Tuning a minibinder against a thioredoxin-like protein

The target is a thioredoxin-like domain-containing protein from Paracoccus thiocyanatus: MYKFCRQSFRLKQLSGPWFAALLVLLAGSWGAAAAELRLLMFEQPGCIYCARWDAEIAPQYPLTDEGKAAPLRRLQFRDPVPPELELDRPVTFTPTFVLLDGNVEAGRLEGYPGEDFFWPLLARLIAGTETAH

The starting design is an 86-residue minibinder: VPRRKVESPEDFFELMEEADRIKRRYRGDPERALREVERLLREYGISFQDFWQDVMASRGWDGPFESPEEERRVAERIVERYKRRQ

Modelled complex:
Amino acid sequence: MYKFCRQSFRLKQLSGPWFAALLVLLAGSWGAAAAELRLLMFEQPGCIYCARWDAEIAPQYPLTDEGKAAPLRRLQFRDPVPPELELDRPVTFTPTFVLLDGNVEAGRLEGYPGEDFFWPLLARLIAGTETAH
Amino acid sequence: VPRRKVESPEDFFELMEEADRIKRRYRGDPERALREVERLLREYGISFQDFWQDVMASRGWDGPFESPEEERRVAERIVERYKRRQ
């Protein structure tokens, strides 16, 4: 019943590559890989691990691919959370890092585990936003 | 599957040192270091996030403890929580 009855040569003329290319361009209208990422850092005066992050990470952060993808925004722990932000849960200690996709929390790191672990953990969060769309 | 247990402050401090050895062993490969620490912690049923919060607490959130007794009391509270989960 279903054999090799393919009229491939004639179908080739009817569906020229220009038509396929046009459809790809129109359909490729950008699943908004435009993650406007931002890394919030909730901090407070006297926070020892905040000071450690400032010493070990902050100087290089804006120069890294992660820092360029998710620019830092510092928030004071004691201040009200800006009402436009949609966090999954309250922030309960410092430092807490919240990755935002637009105004919506995409993930967080609660605490600072040292320089060696901060980077791969942040990279996992950023990679997660690329697959959430 | 049998799991390792934290039953004393000494067990917790030994776990911290074991994690630190993994970090040093894989210094040139932070993603592998992270995975190996996570593998270690899975033997205890502990998530990496809970573990590092406990490490931070055990070393003093706001600075050095006022006494060795205070440091030990903090470690004992961490251990009590682990015992309840084990």

The site on the target includes a helix carrying D116, F117, P120, L121 and R124, a strand from R108 to E110, and the loop between them, with Y49 and F93 nearby. The binder meets it mainly through its second and third helices. All structures and effects described here come from computation, not from experiment. Each trial mutates the running best, initially the starting design, and is compared with it.

Trial 1 makes E38→L and Q49→L in the binder, and predicted affinity falls sharply. E38 had formed a salt bridge with the target's R124, and Q49 a hydrogen bond with its E110. A leucine side chain can make neither, which may explain the drop, though the variant has no reliable bound model to inspect.

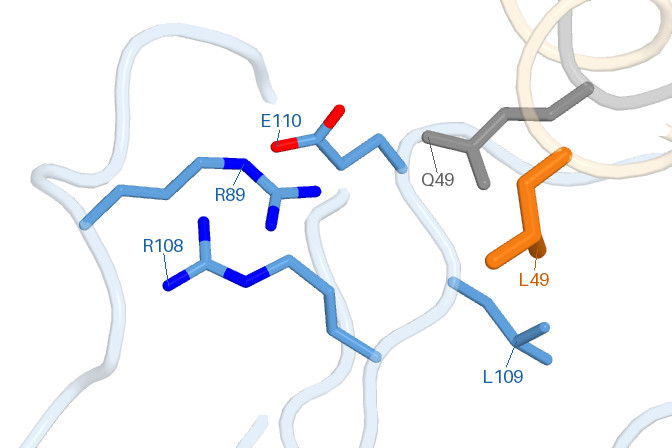
Q49→L near target R108, L109 and E110, with the old side chain in gray, the new one in orange and the target's residues in blue. The close-ups each come from a single predicted structure, whose polar contacts are dashed; the description keeps to bonds found in a majority of the models.

Trial 2, A33→V with L34→D, is strongly disfavored by the calculation, and the binder cannot be placed with confidence. Both original residues rested against target F117, and L34 also touched P120, L121 and R124. Burying a charged aspartate in this largely greasy patch is probably costly.

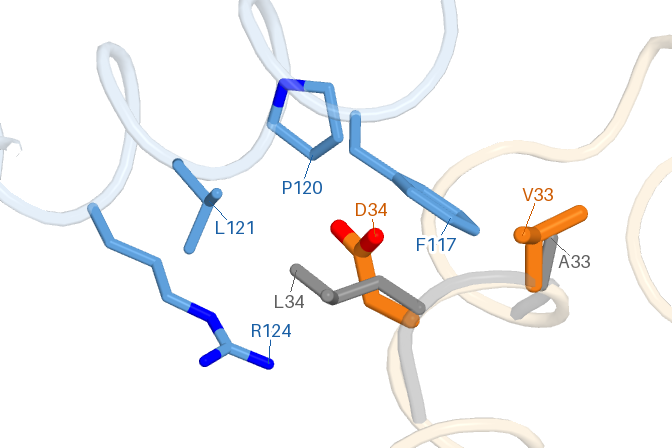
L34→D and A33→V, overlaid on the earlier design's pose, beside target F117, P120, L121 and R124.

With Q53→Y and V55→M in trial 3, predicted binding is weaker. Tyrosine still touches target F93 but gives up glutamine's contact with E110, including a backbone hydrogen bond. Position 55 hardly reaches the target in either form, so the bulky ring at 53 is the likelier cause.

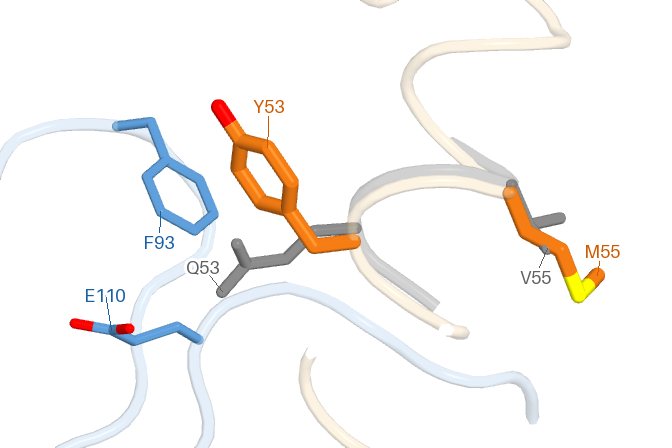
Q53→Y and V55→M with target F93 and E110.

Trial 4 combines L34→F and W61→M, and computed binding goes down steeply. L34 had nestled against the target helix, while W61 lay on target F93. Reshaping both contacts may spoil the fit, but no trustworthy complex emerges to show how.

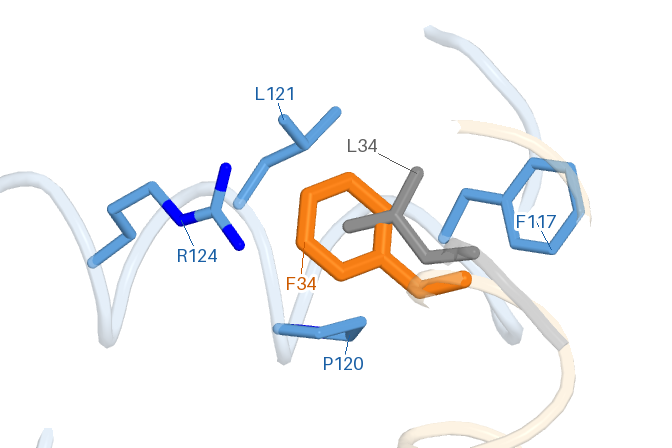
L34→F beside target F117, P120, L121 and R124.

Trial 5 introduces Q53→L and A57→I, and predicted affinity rises. Leucine loses the backbone hydrogen bond yet stays against both F93 and E110 of the target. Isoleucine reaches F93 where alanine had no stable contact, and the binder's W61 picks up target Y49. More hydrophobic cover for these rings plausibly outweighs the lost bond. Both mutations carry forward.

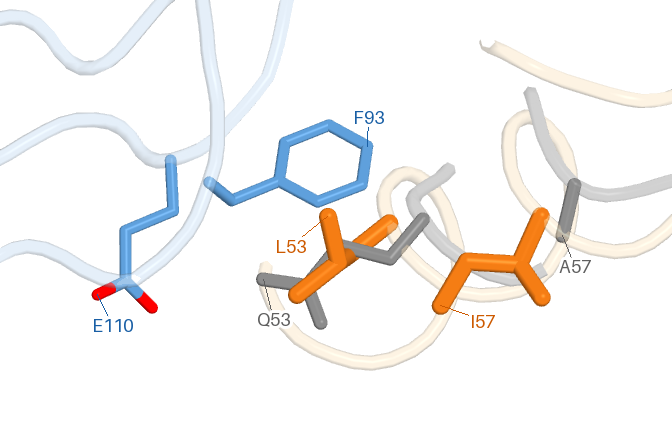
Q53→L and A57→I with target F93 and E110.

For L34→Y and I57→Y in trial 6, predicted binding is much weaker. Y57 still meets target F93, but Y34 loses target F117, and the salt bridge to R124 passes from the binder's E38 to its E31. The larger ring at 34 may be shifting how the helices meet.

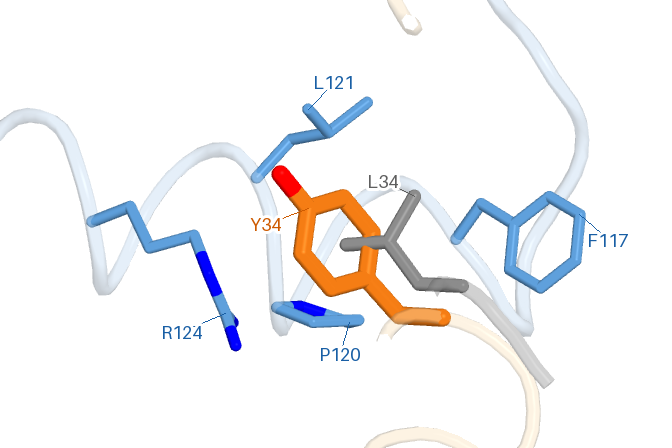
L34→Y beside target F117, P120, L121 and R124.

Trial 7 pairs E38→H with Q49→R and is heavily disfavored by the calculation. Histidine lets go of target R124, which pairs with the binder's E31 instead. The new arginine forms a salt bridge with target E110 but also sits near the positive R89, so repulsion may offset that attraction. Binder W61 also loses target Y49.

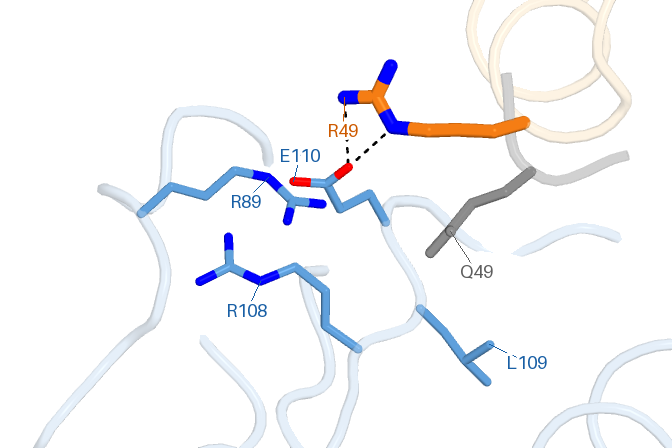
Q49→R among target R89, R108, L109 and E110.

In trial 8, L40→F and R59→A send computed binding up. Position 40 has no lasting target contact before or after, and 59 only grazes target Y49, so their own contacts do not explain the gain. The effect may be indirect: binder W52 now lies against target Y112 and hydrogen-bonds to its backbone, while W61 reaches target T94. This becomes the running best.

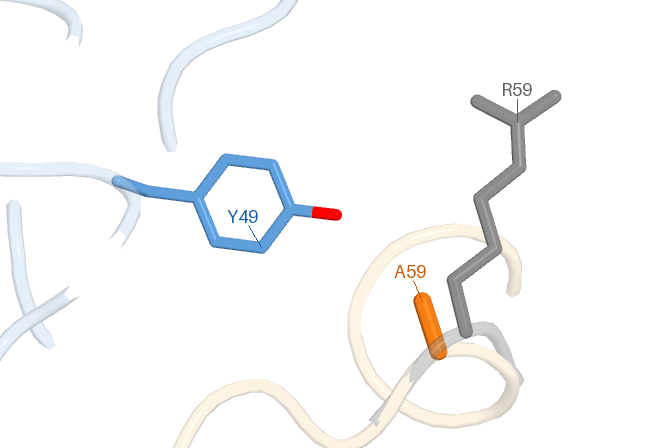
R59→A near target Y49.

Trial 9 makes K23→A and W61→L, and predicted affinity falls. Alanine keeps target F117 but loses D116, and leucine keeps target F93 but loses Y49 and T94. The binder's Q49 also slips off target E110. The smaller side chains seem unable to span the same surface.

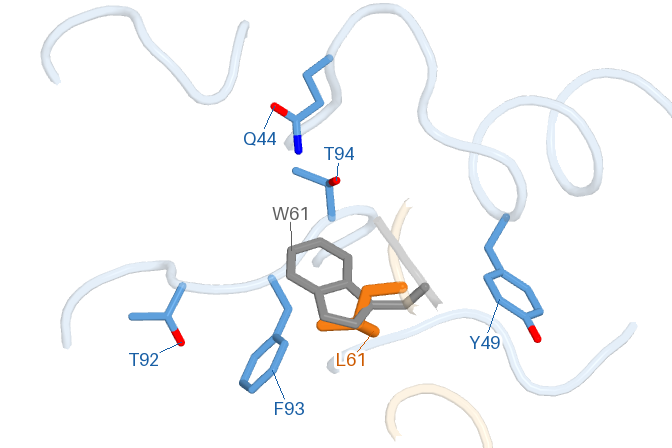
W61→L with target Y49, T92, F93 and T94.

After E31→D and M56→I in trial 10, computed binding goes down. The contacts offer little explanation: either acid only brushes target P120, and isoleucine touches target Y49, F93 and G111 just as methionine did. Perhaps flexible methionine fits there more comfortably than a branched side chain.

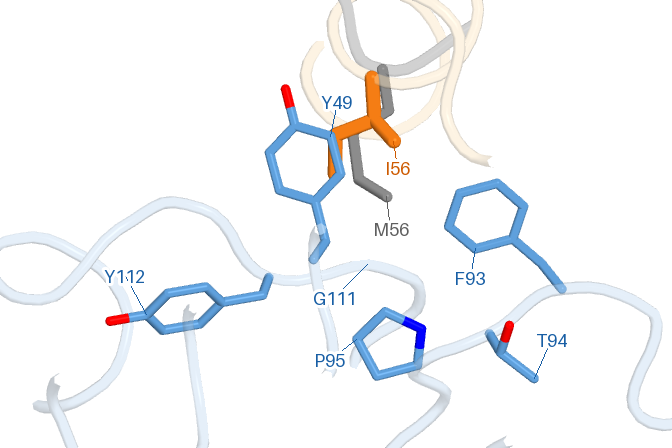
M56→I among target Y49, F93, G111 and Y112.

Trial 11, F13→Y with P30→W, is favored by the calculation. Position 13 makes no steady contact either way. Tryptophan keeps proline's contact with target D116 and loses P120, while the binder's K23 gains a salt bridge to D116. That charge pair may be the benefit, though neither mutation can be credited alone. Both join the running best.

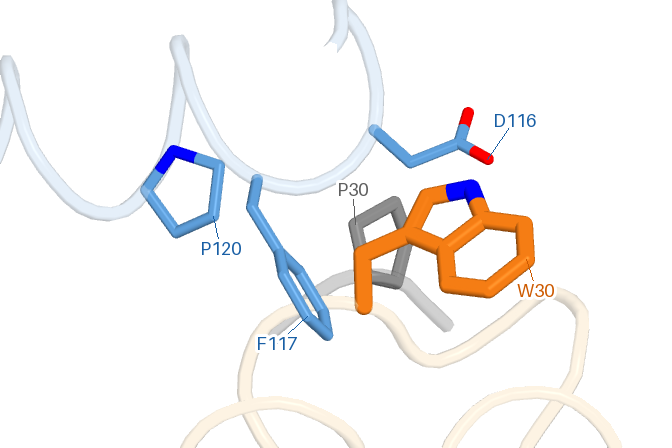
P30→W beside target D116, F117 and P120.

Trial 12 brings L34→P and M56→K, and predicted affinity falls a long way, with no dependable placement of the binder. Proline probably distorts the helix where leucine met target F117 and its neighbors. Lysine puts a charge where methionine lay against target Y49 and G111.

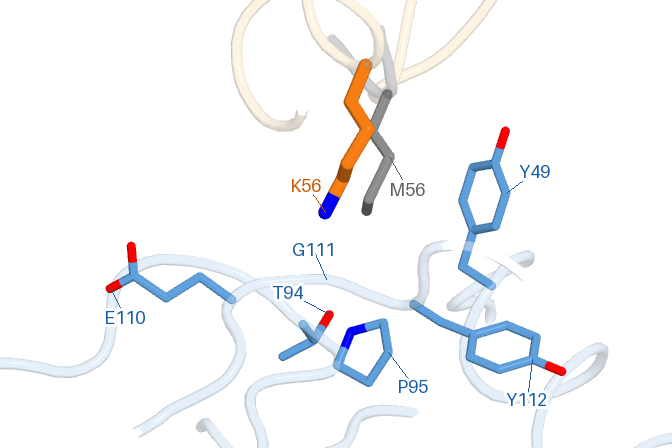
M56→K near target Y49, E110, G111 and Y112.

With W30→D and E38→K in trial 13, predicted binding is far weaker. D30 sets a negative charge against target D116, and K38 replaces the salt bridge to target R124 with a like-charge encounter. Binder E31 takes up R124, but that apparently cannot make up for repulsion at both positions.

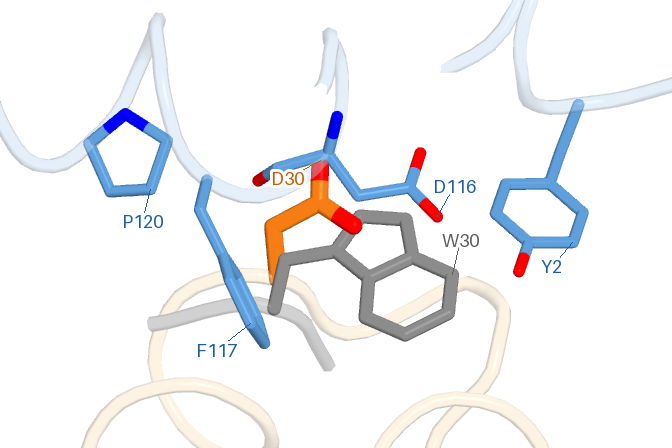
W30→D beside target D116, F117 and P120.

Trial 14 tries L34→K and M56→E, which the calculation strongly disfavors. The bound arrangement is too uncertain to read. Both mutations put charges into formerly hydrophobic contacts, around target F117 and Y49 respectively, where shedding water would likely be expensive.

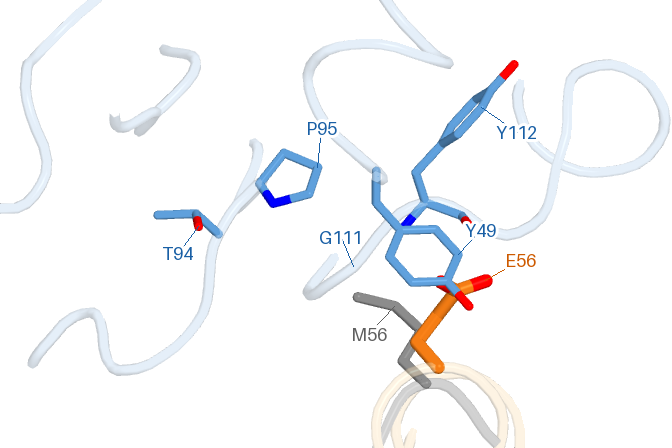
M56→E, overlaid on the earlier design's pose, near target Y49, G111 and Y112.

In trial 15, Q49→H and W52→F bring computed binding down. Phenylalanine still rests on target Y112 and P113, but it lacks tryptophan's ring NH and loses the hydrogen bond to the Y112 backbone. Histidine gains a bond to the backbone of target E110 while losing L109, which seems insufficient compensation.

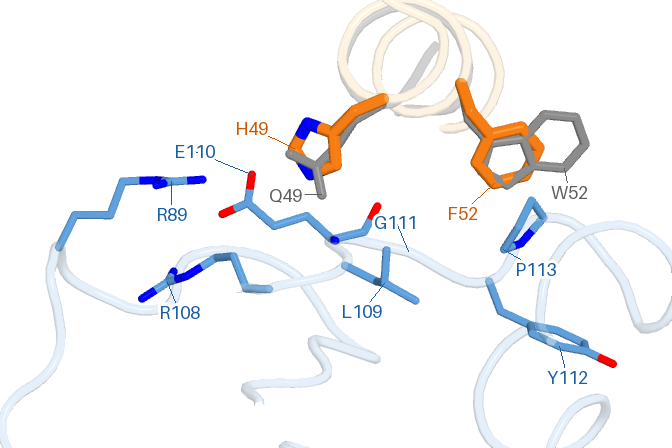
W52→F and Q49→H with target L109, E110, Y112 and P113.

Trial 16 combines E31→R and L34→F, and predicted affinity drops sharply. Position 31 goes from grazing target P120 to no stable contact, and phenylalanine keeps all of leucine's partners. Elsewhere, the binder loses K23's salt bridge to target D116, F48's contact with target P113 and W52's hydrogen bond to target Y112. The larger ring may be nudging the binder out of position.

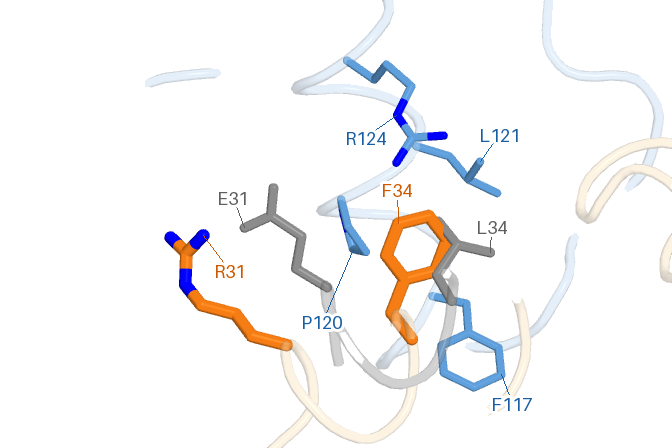
L34→F and E31→R with target F117, P120, L121 and R124.

For E38→R and L53→M in trial 17, predicted binding is much weaker. Methionine preserves the contacts with target F93 and E110. Arginine forfeits the salt bridge to target R124, and binder L34 comes away from P120 and R124, making the charge reversal the likelier cause.

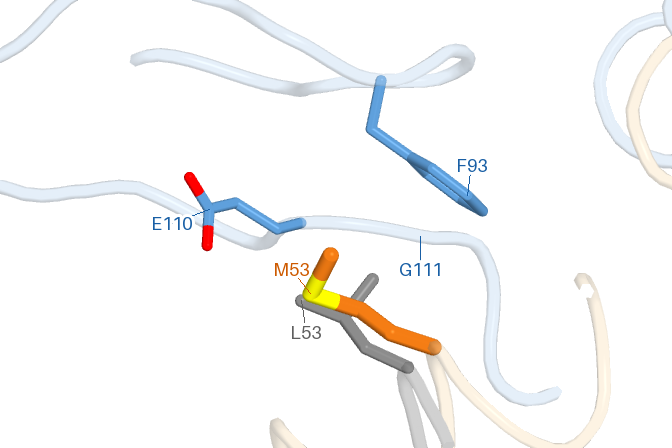
L53→M beside target F93, E110 and G111.

The overall best design comes from trial 11 and carries F13→Y, P30→W, L40→F, Q53→L, A57→I and R59→A. Its predicted binding is far stronger than the starting design's, and its interface is modelled with confidence.

Its sequence is: VPRRKVESPEDFYELMEEADRIKRRYRGDWERALREVERFLREYGISFQDFWLDVMISAGWDGPFESPEEERRVAERIVERYKRRQ

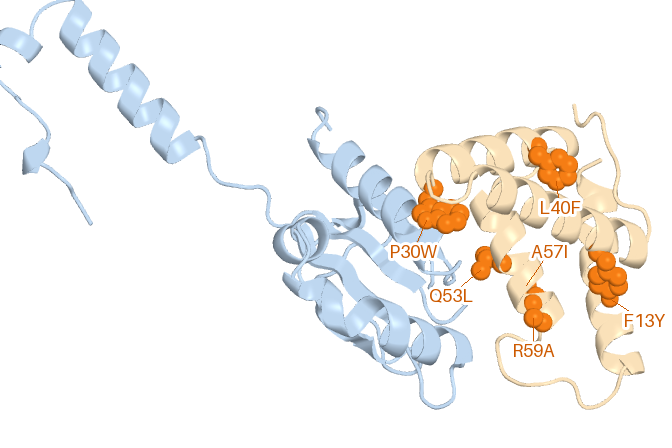
The whole final complex, with the target in pale blue, the binder in pale orange and the side chains that differ from the start as orange spheres.

Against this target, the predictions favor a hydrophobic face with matched charges at its edge. Binder A33, L34, V37 and F48 cover target F117, while a positive K23 pairs with target D116, next to binder W30, and a negative E38 pairs with target R124. Tryptophan at binder position 52 supplies both packing and a hydrogen bond to the target's Y112 backbone. Around target F93 and Y49, the favored set is a nonpolar L53 and I57, a flexible M56 and a broad W61.

Because mutations come in pairs, lessons about single positions remain inferences. Still, every variant replacing L34 or E38 is strongly disfavored. The predictions argue against charges, aromatic rings or proline at 34, losing the acid at 38, charge or branching at 56, smaller side chains at 52 and 61, and like charges beside the target's D116 or R124.